Client: The target is 5-formyltetrahydrofolate cyclo-ligase from Erysipelothrix sp.

Target sequence: MDKLAIRKLMYERRENLKNRDVLDAVILEKAKNISAAHQTIALFYAFNHEVNTVPLISYLLEQGKTVACPVIKAGVMRFMKVESIQDFEMGHFNIMEPVSKIEIDPALFDLIWVPLLAFNNQCYRVGYGKGYYDRFLIQTKGLKVGLAYEVQFIDIAFEDEKDVACDFVVTEVRG

Starting minibinder: NEEEEEEEDEAIDRLDELYMKAIRAFIYGNKRGLRRYARQQRRALRYAMRRGMDVSEQRDDFLEVLSWVKALQ

Predicted starting complex, target first:
């Protein structure tokens, strides 16, 4: 099964997922607990059928954490400091991007929450097709944690030489 | 210069967005959508290449999309 077939399968699985609010509550509580030990955190703004990170962004800001969210420009993903959940605008690729111009140096992140469509036993990911996170993750030594629903698991070796594994993945079942 | 860098950045962003749309169109068997995005990629890519922009990654993306157009015929 190639990455395109895996993407199709996972779009369908996420679209058909039931009780998402309940699953999000479980997953986000785990994410809060892991985040408590870290200060400078990269975190995505959820879109489509991703785990809803919006309350997590707000929570981490309230806890005094340094939070940065991704902006993609000219094929490069950078993480821009976020001061408020209200400081986002719609960017390319149908994602909300922070309006901030303050980039956080990748070397400063001690925790990165990583979005994905699929993950395997080795914690490699299938993303949306451009490898933005794979290129970003080689720039940081921080803990790399996938954030997903358990239905996004697939026991297939799909990774190639350019792919970067997460350290582990958090779902409502694991992590 | 800054104006040329901004123009190149916008061309890359447009090409990458079109590629992502083409992936979804191909996955769902949307032949008309796939052909539309491929035509838009071709026009944007041709413009960028004439201007000397470094869009080699985006050219490879477009060649892949063309192979999908053939696969859905």
């Amino acid at each position: 099964m190639d990455k395109l077939a895996i993407r199709k399968l996972m779009y369908e699985r996420r679209e058909n997922l039931k009780n998402r609010d309940v699953l999000d509550a479980v997953i986000l509580e785990k994410a809060k607990n892991i985040s408590a030990a870290h200060q400078t955190i990269a975190l995505f703004y959820a879109f489509n059928h991703e785990v809803n990170t919006v309350p997590l962004i707000s929570y981490l800001l309230e806890q005094g954490k340094t939070v940065a969210c991704p902006v993609i420009k000219a094929g490069v993903m950078r993480f821009m400091k976020v001061e408020s959940i209200q400081d986002f605008e719609m960017g390319h690729f149908n994602i909300m991007e922070p309006v901030s111009k303050i980039e956080i140096d990748p070397a400063l992140f001690d925790l990165i929450w990583v979005p994905l469509l699929a993950f395997n036993n080795q914690c490699y990911r299938v993303g949306y097709g451009k490898g933005y996170y794979d290129r970003f993750l080689i720039q940081t030594k921080g803990l790399k944690v996938g954030l997903a629903y358990e239905v996004q698991f697939i026991d297939i070796a799909f990774e190639d030489e350019k792919d970067v594994a997460c350290d582990f993945v958090v779902t409502e079942v694991r992590g | 210069n800054e104006e040329e860098e901004e123009e190149e950045d916008e061309a890359i962003d447009r090409l990458d967005e079109l590629y992502m749309k083409a992936i979804r169109a191909f996955i769902y068997g949307n032949k008309r959508g796939l052909r539309r995005y491929a035509r838009q990629q071709r026009r944007a890519l041709r413009y960028a290449m004439r201007r000397g922009m470094d869009v080699s990654e985006q050219r490879d993306d477009f060649l892949e999309v063309l192979s999908w157009v053939k696969a859905l015929q």

Consultant: All structures and binding effects here are predictions from computer models, not measurements.

Client: In the binder, I27 in helix 1 rests against target L4, R7 and K8, while R59 and K70 in helix 3 have no lasting contact. Verdict on I27L+R59E+K70R?

Consultant: Strongly detrimental, by prediction. The mutant finds no reliable placement on the target, so there are no contacts to interpret and no single mutation to blame.

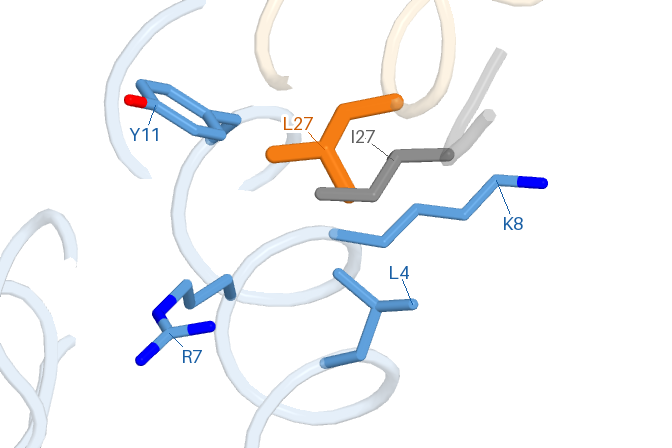
I27L near target L4, R7, K8 and Y11, with the old side chain gray, the new one orange and target residues blue. The close-ups each come from a single predicted structure, whose polar contacts are dashed; the text counts only contacts that most of the models share.

Client: True or false: I27L alone, at that same site, would boost affinity.

Consultant: False; predicted affinity goes down. L27 meets target Y11 instead, as does binder Y28, while binder D9 loosens from target K73, and D16 and M20 from target K130. Leucine's different branching may shift how the helix sits.

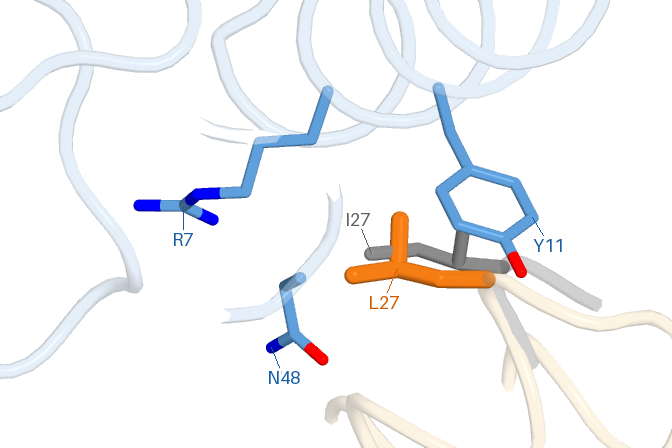
I27L near target R7, Y11 and N48, with the old binder laid onto the new pose.

Client: Binder Y28, in helix 1, only grazes target Y11 and E15. Before I order Y28F, does it hurt binding?

Consultant: No, it is predicted to help. F28 settles against target Y11, perhaps because the ring fits closer without a hydroxyl to accommodate. Y28F enters the working design.

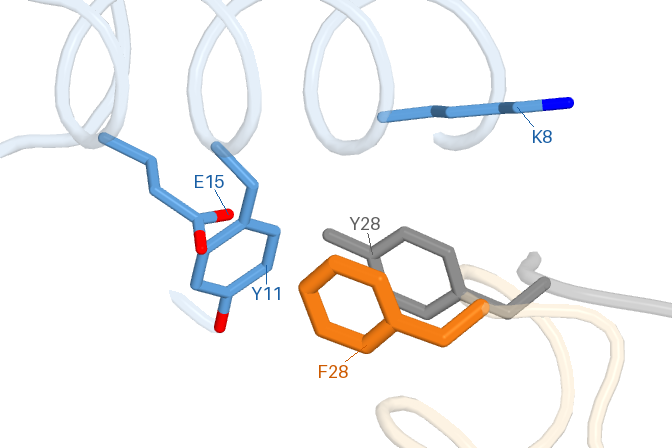
Y28F near target K8, Y11 and E15.

Client: Binder A44, in helix 2, makes no regular contact with the target. Is A44I expected to increase affinity?

Consultant: Yes, an increase is expected, and we keep it. I44 stays off the target too, but binder D13 gains a hydrogen bond to the backbone of target G75. The larger side chain might steady the binder's fold, though the contacts don't establish that.

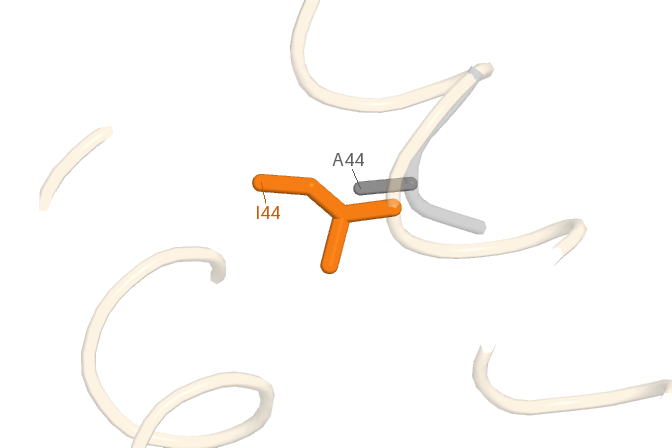
A44I, with no target residue close enough to draw.

Client: Binder R24, in helix 1, lies against target Y11. Would R24K make the binder better?

Consultant: Probably not; predicted binding looks unchanged. Lysine also lies against Y11, and either long, positive side chain seems adequate. R24 stays.

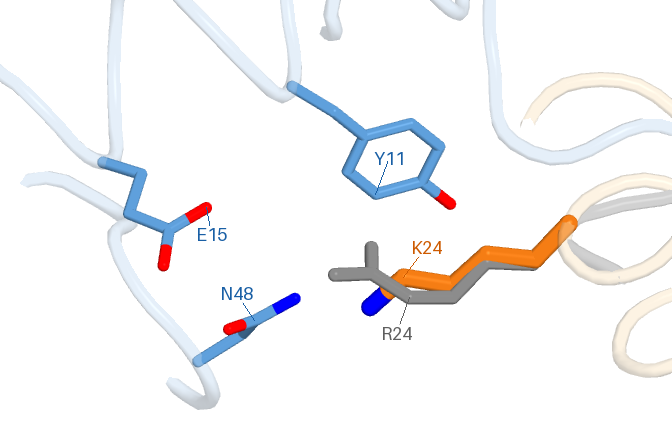
R24K near target Y11, E15 and N48.

Client: In binder helix 1, E10 has no lasting contact, E17 touches target F93 and F26 touches target L4. Verdict on E10M+E17P+F26L?

Consultant: Predicted to be very detrimental. M10 brushes target H92, P17 meets H92 and F93, and L26 hardly reaches L4. Binder D9 and I12 lose target A74, and D13 loses its bond to G75. Proline may distort the helix, but its effect isn't isolated.

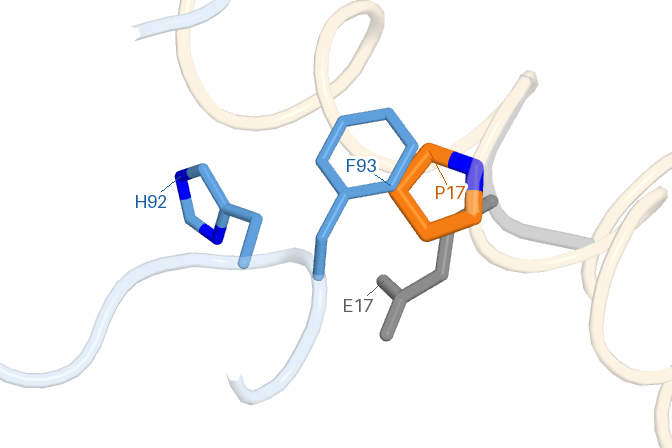
E17P near target H92 and F93.

Client: Binder I23, in helix 1, skims target L4, R7, Y128 and G129. True or false: I23M would boost affinity.

Consultant: False; predicted affinity stays level. Flexible M23 fits more closely against target L4, R7 and G129, but binder D13 loses its bond to G75. These may cancel out, and I23 stays.

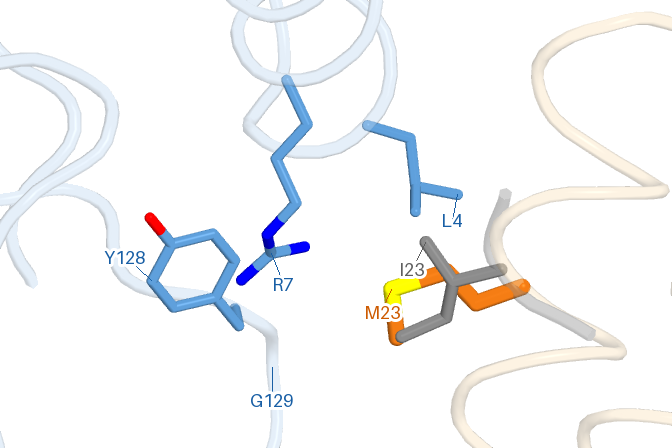
I23M near target L4, R7, Y128 and G129.

Client: Binder D13, in helix 1, contacts target K73 and hydrogen-bonds to the backbone of A74 and G75. Before I order D13S, does it hurt?

Consultant: Yes, modelled binding suffers. S13 trades those interactions for contact with target H92. Serine is probably too short to hold the loop, and it lacks a negative charge to complement K73.

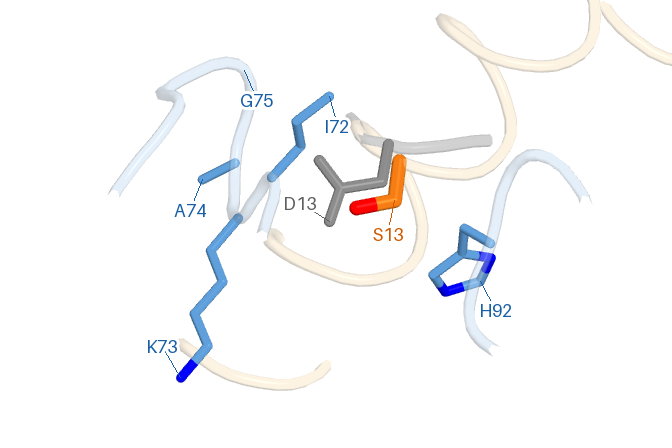
D13S near target I72, K73, A74, G75 and H92.

Client: Binder E57, in helix 3, forms a salt bridge with target K130. Is E57R expected to increase affinity?

Consultant: No; a decrease is expected. R57 brings positive charge close to target K130 and R135, likely replacing attraction with repulsion.

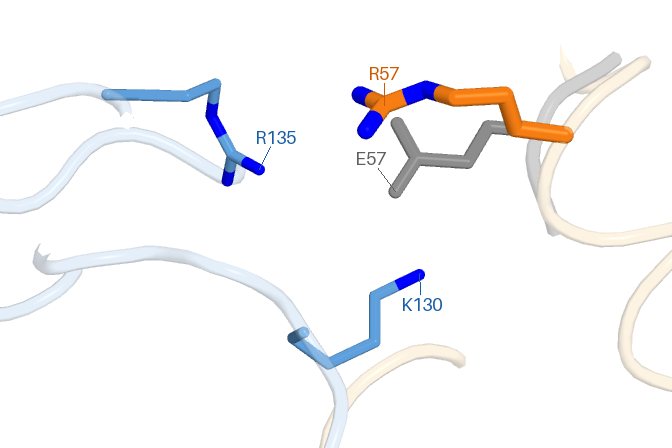
E57R near target K130 and R135.

Client: Binder M20, in helix 1, sits against target F93, Y128 and K130, while R14 and K70 have no consistent contacts. Would R14E+M20L+K70R make the binder better?

Consultant: Probably, yes, the predictions say. L20 keeps those partners and adds target G129, E14 brushes target H92, and R70 stays clear. Leucine may fill this partly aromatic patch more snugly, but the credit can't be divided. All three join the working design.

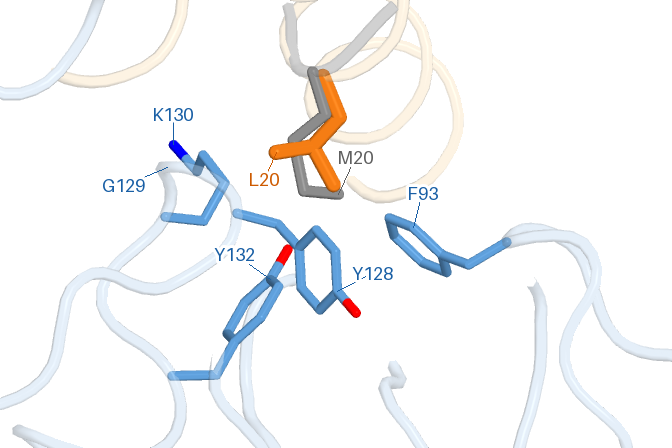
M20L near target F93, Y128, G129, K130 and Y132.

Client: In binder helix 1, E6 has no stable contact, I23 still skims its site, and I27 meets target L4, R7, K8 and Y11. Verdict on E6V+I23Y+I27S?

Consultant: Severely detrimental in the prediction, with no trustworthy bound arrangement. Tyrosine could crowd position 23, and serine removes nonpolar bulk at 27, but both explanations are conjecture.

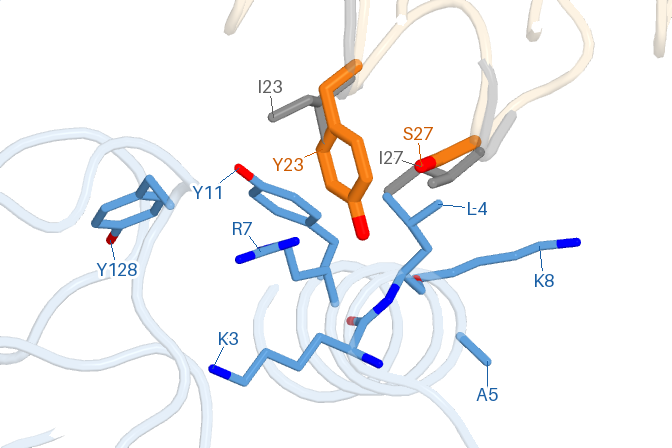
I23Y and I27S near target K3, L4, A5, R7, K8, Y11 and Y128, with the mutant laid onto the earlier design's pose.

Client: Binder D16, in helix 1, touches target F93, forms a salt bridge with K130 and hydrogen-bonds to Y132. Binder E57 also pairs with K130, and E10 grazes target H92. True or false: E10V+D16T+E57Q would boost affinity.

Consultant: False; predicted affinity falls sharply. T16 still touches F93 and K130 but loses the salt bridge and hydrogen bond, Q57 hardly reaches K130, and V10 is out of contact. Binder L20 also loses target Y128 and G129, and R24 loses Y11. Removing negative charge around K130 is the likeliest cause.

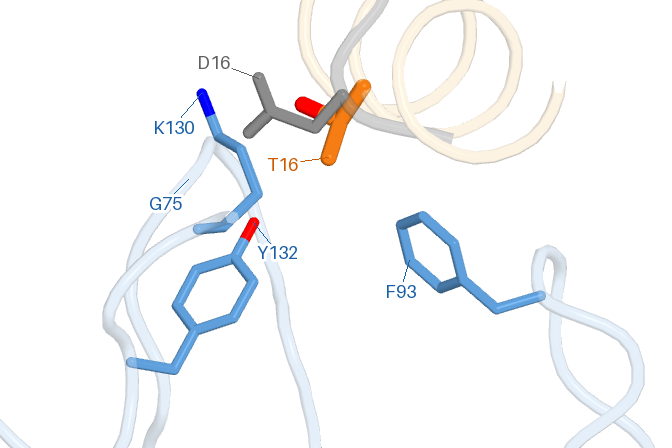
D16T near target G75, F93, K130 and Y132.

Client: Binder I23 and I27 both face target L4 and R7, while R50, in helix 2, has no regular partner. Before I order I23M+I27L+R50A, does it hurt?

Consultant: No, it's predicted to be essentially neutral, so the working design stands. M23 meets target L4 and R7; L27 meets L4 and K8, with a backbone hydrogen bond to K8. A50 stays clear, while binder L20 loses target Y128 and F26 loses L4. Leucine's cost at 27 apparently depends on the surrounding sequence.

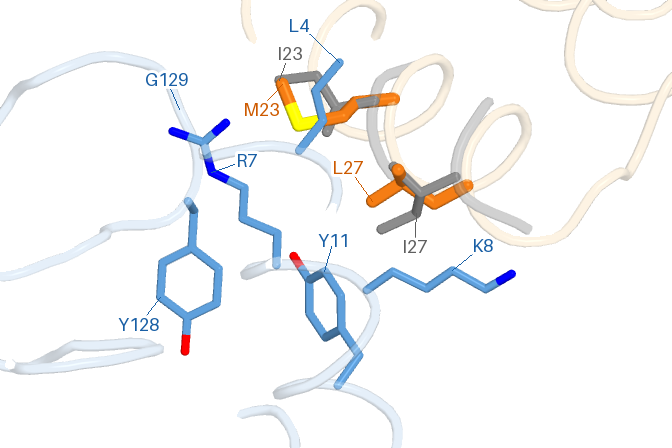
I27L and I23M near target L4, R7, K8, Y11, Y128 and G129.

Client: Binder L20 nestles among target F93, Y128, G129 and K130, with binder E17 on F93 and F26 on L4. Is E17M+L20S+F26Y expected to increase affinity?

Consultant: No; a large decrease is expected. M17 and Y26 keep their partners, but S20 loses its hold on the target. Small, polar serine probably leaves that patch unfilled, though the other mutations may contribute.

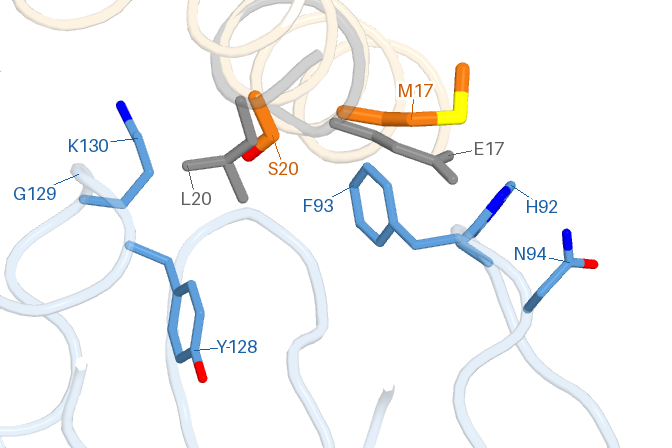
L20S and E17M near target H92, F93, N94, Y128, G129 and K130.

Client: Would E17S alone, at that contact with target F93, make the binder better?

Consultant: Probably not; predicted binding looks worse. S17 still touches F93, so the contacts don't explain it. Glutamate's greater tendency to form helices may matter.

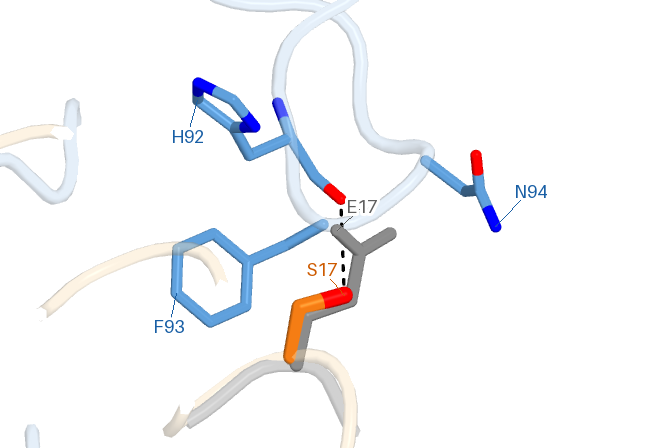
E17S near target H92, F93 and N94.

Client: Binder R24 now has a salt bridge to target E15 as well as contact with Y11. Verdict on R24K in this setting?

Consultant: Neutral, by prediction. K24 keeps Y11 but loses the bridge, suggesting that the bridge adds little. We retain R24.

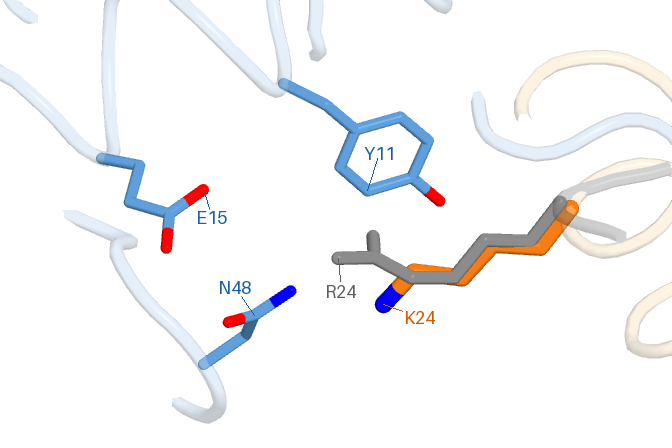
R24K near target Y11, E15 and N48.

Client: Binder E17 touches target F93, E57 pairs with target K130, and W68, in helix 3, leans on target L4. True or false: E17F+E57K+W68Y would boost affinity.

Consultant: False; predicted affinity drops steeply. F17 stays on F93, K57 approaches positive target R135, and Y68 only grazes L4. Binder D13 gains target I72, but D16 and L20 lose F93, and F28 loses target K8. Charge reversal probably hurts, as with E57R, and the ring changes may add to it.

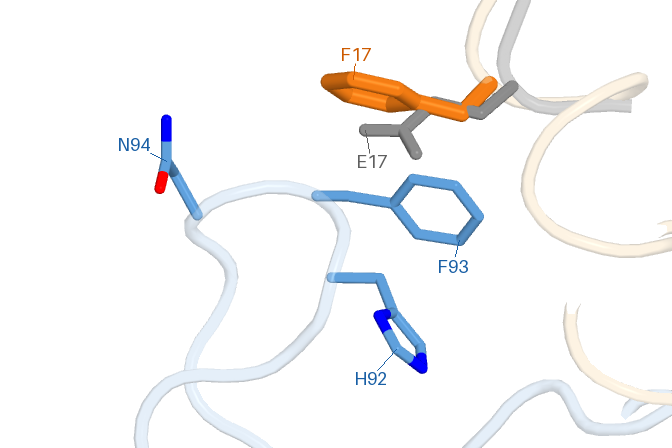
E17F near target H92, F93 and N94.

Client: Which design comes out best, and what does this target want?

Consultant: The best carries R14E+M20L+Y28F+A44I+K70R. It is predicted to bind far better than the start, with a confidently modelled interface.

Final sequence: NEEEEEEEDEAIDELDELYLKAIRAFIFGNKRGLRRYARQQRRILRYAMRRGMDVSEQRDDFLEVLSWVRALQ

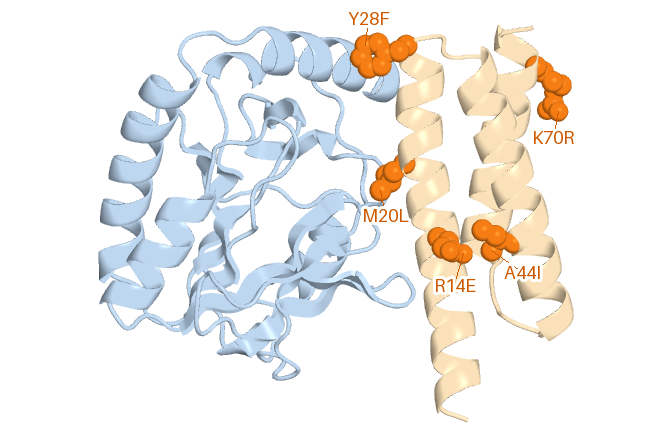
The final complex, with the target pale blue, the binder pale orange and side chains that differ from the start as orange spheres.

Consultant: The predictions favor an interface carried by binder helix 1, with support from helix 3. Acidic binder residues D16, E57 and D61 surround target K130, and D13 holds the backbone of target A74 and G75. Nonpolar L20 fills the patch by target F93 and Y128, with E17 best left beside it.

Further along, the models favor binder I27 and F28 against target K8 and Y11, and retain aromatic F26 and W68 on target L4, though neither is tested alone. Isoleucine at binder position 44 seems to help indirectly, while 23 tolerates methionine and 24 lysine.

They disfavor positive charge at binder position 57 and serine at 13 or 17. On the less certain evidence of combined mutations, also avoid stripping the acids around target K130, putting small polar residues at 20 or 27, and placing proline within helix 1.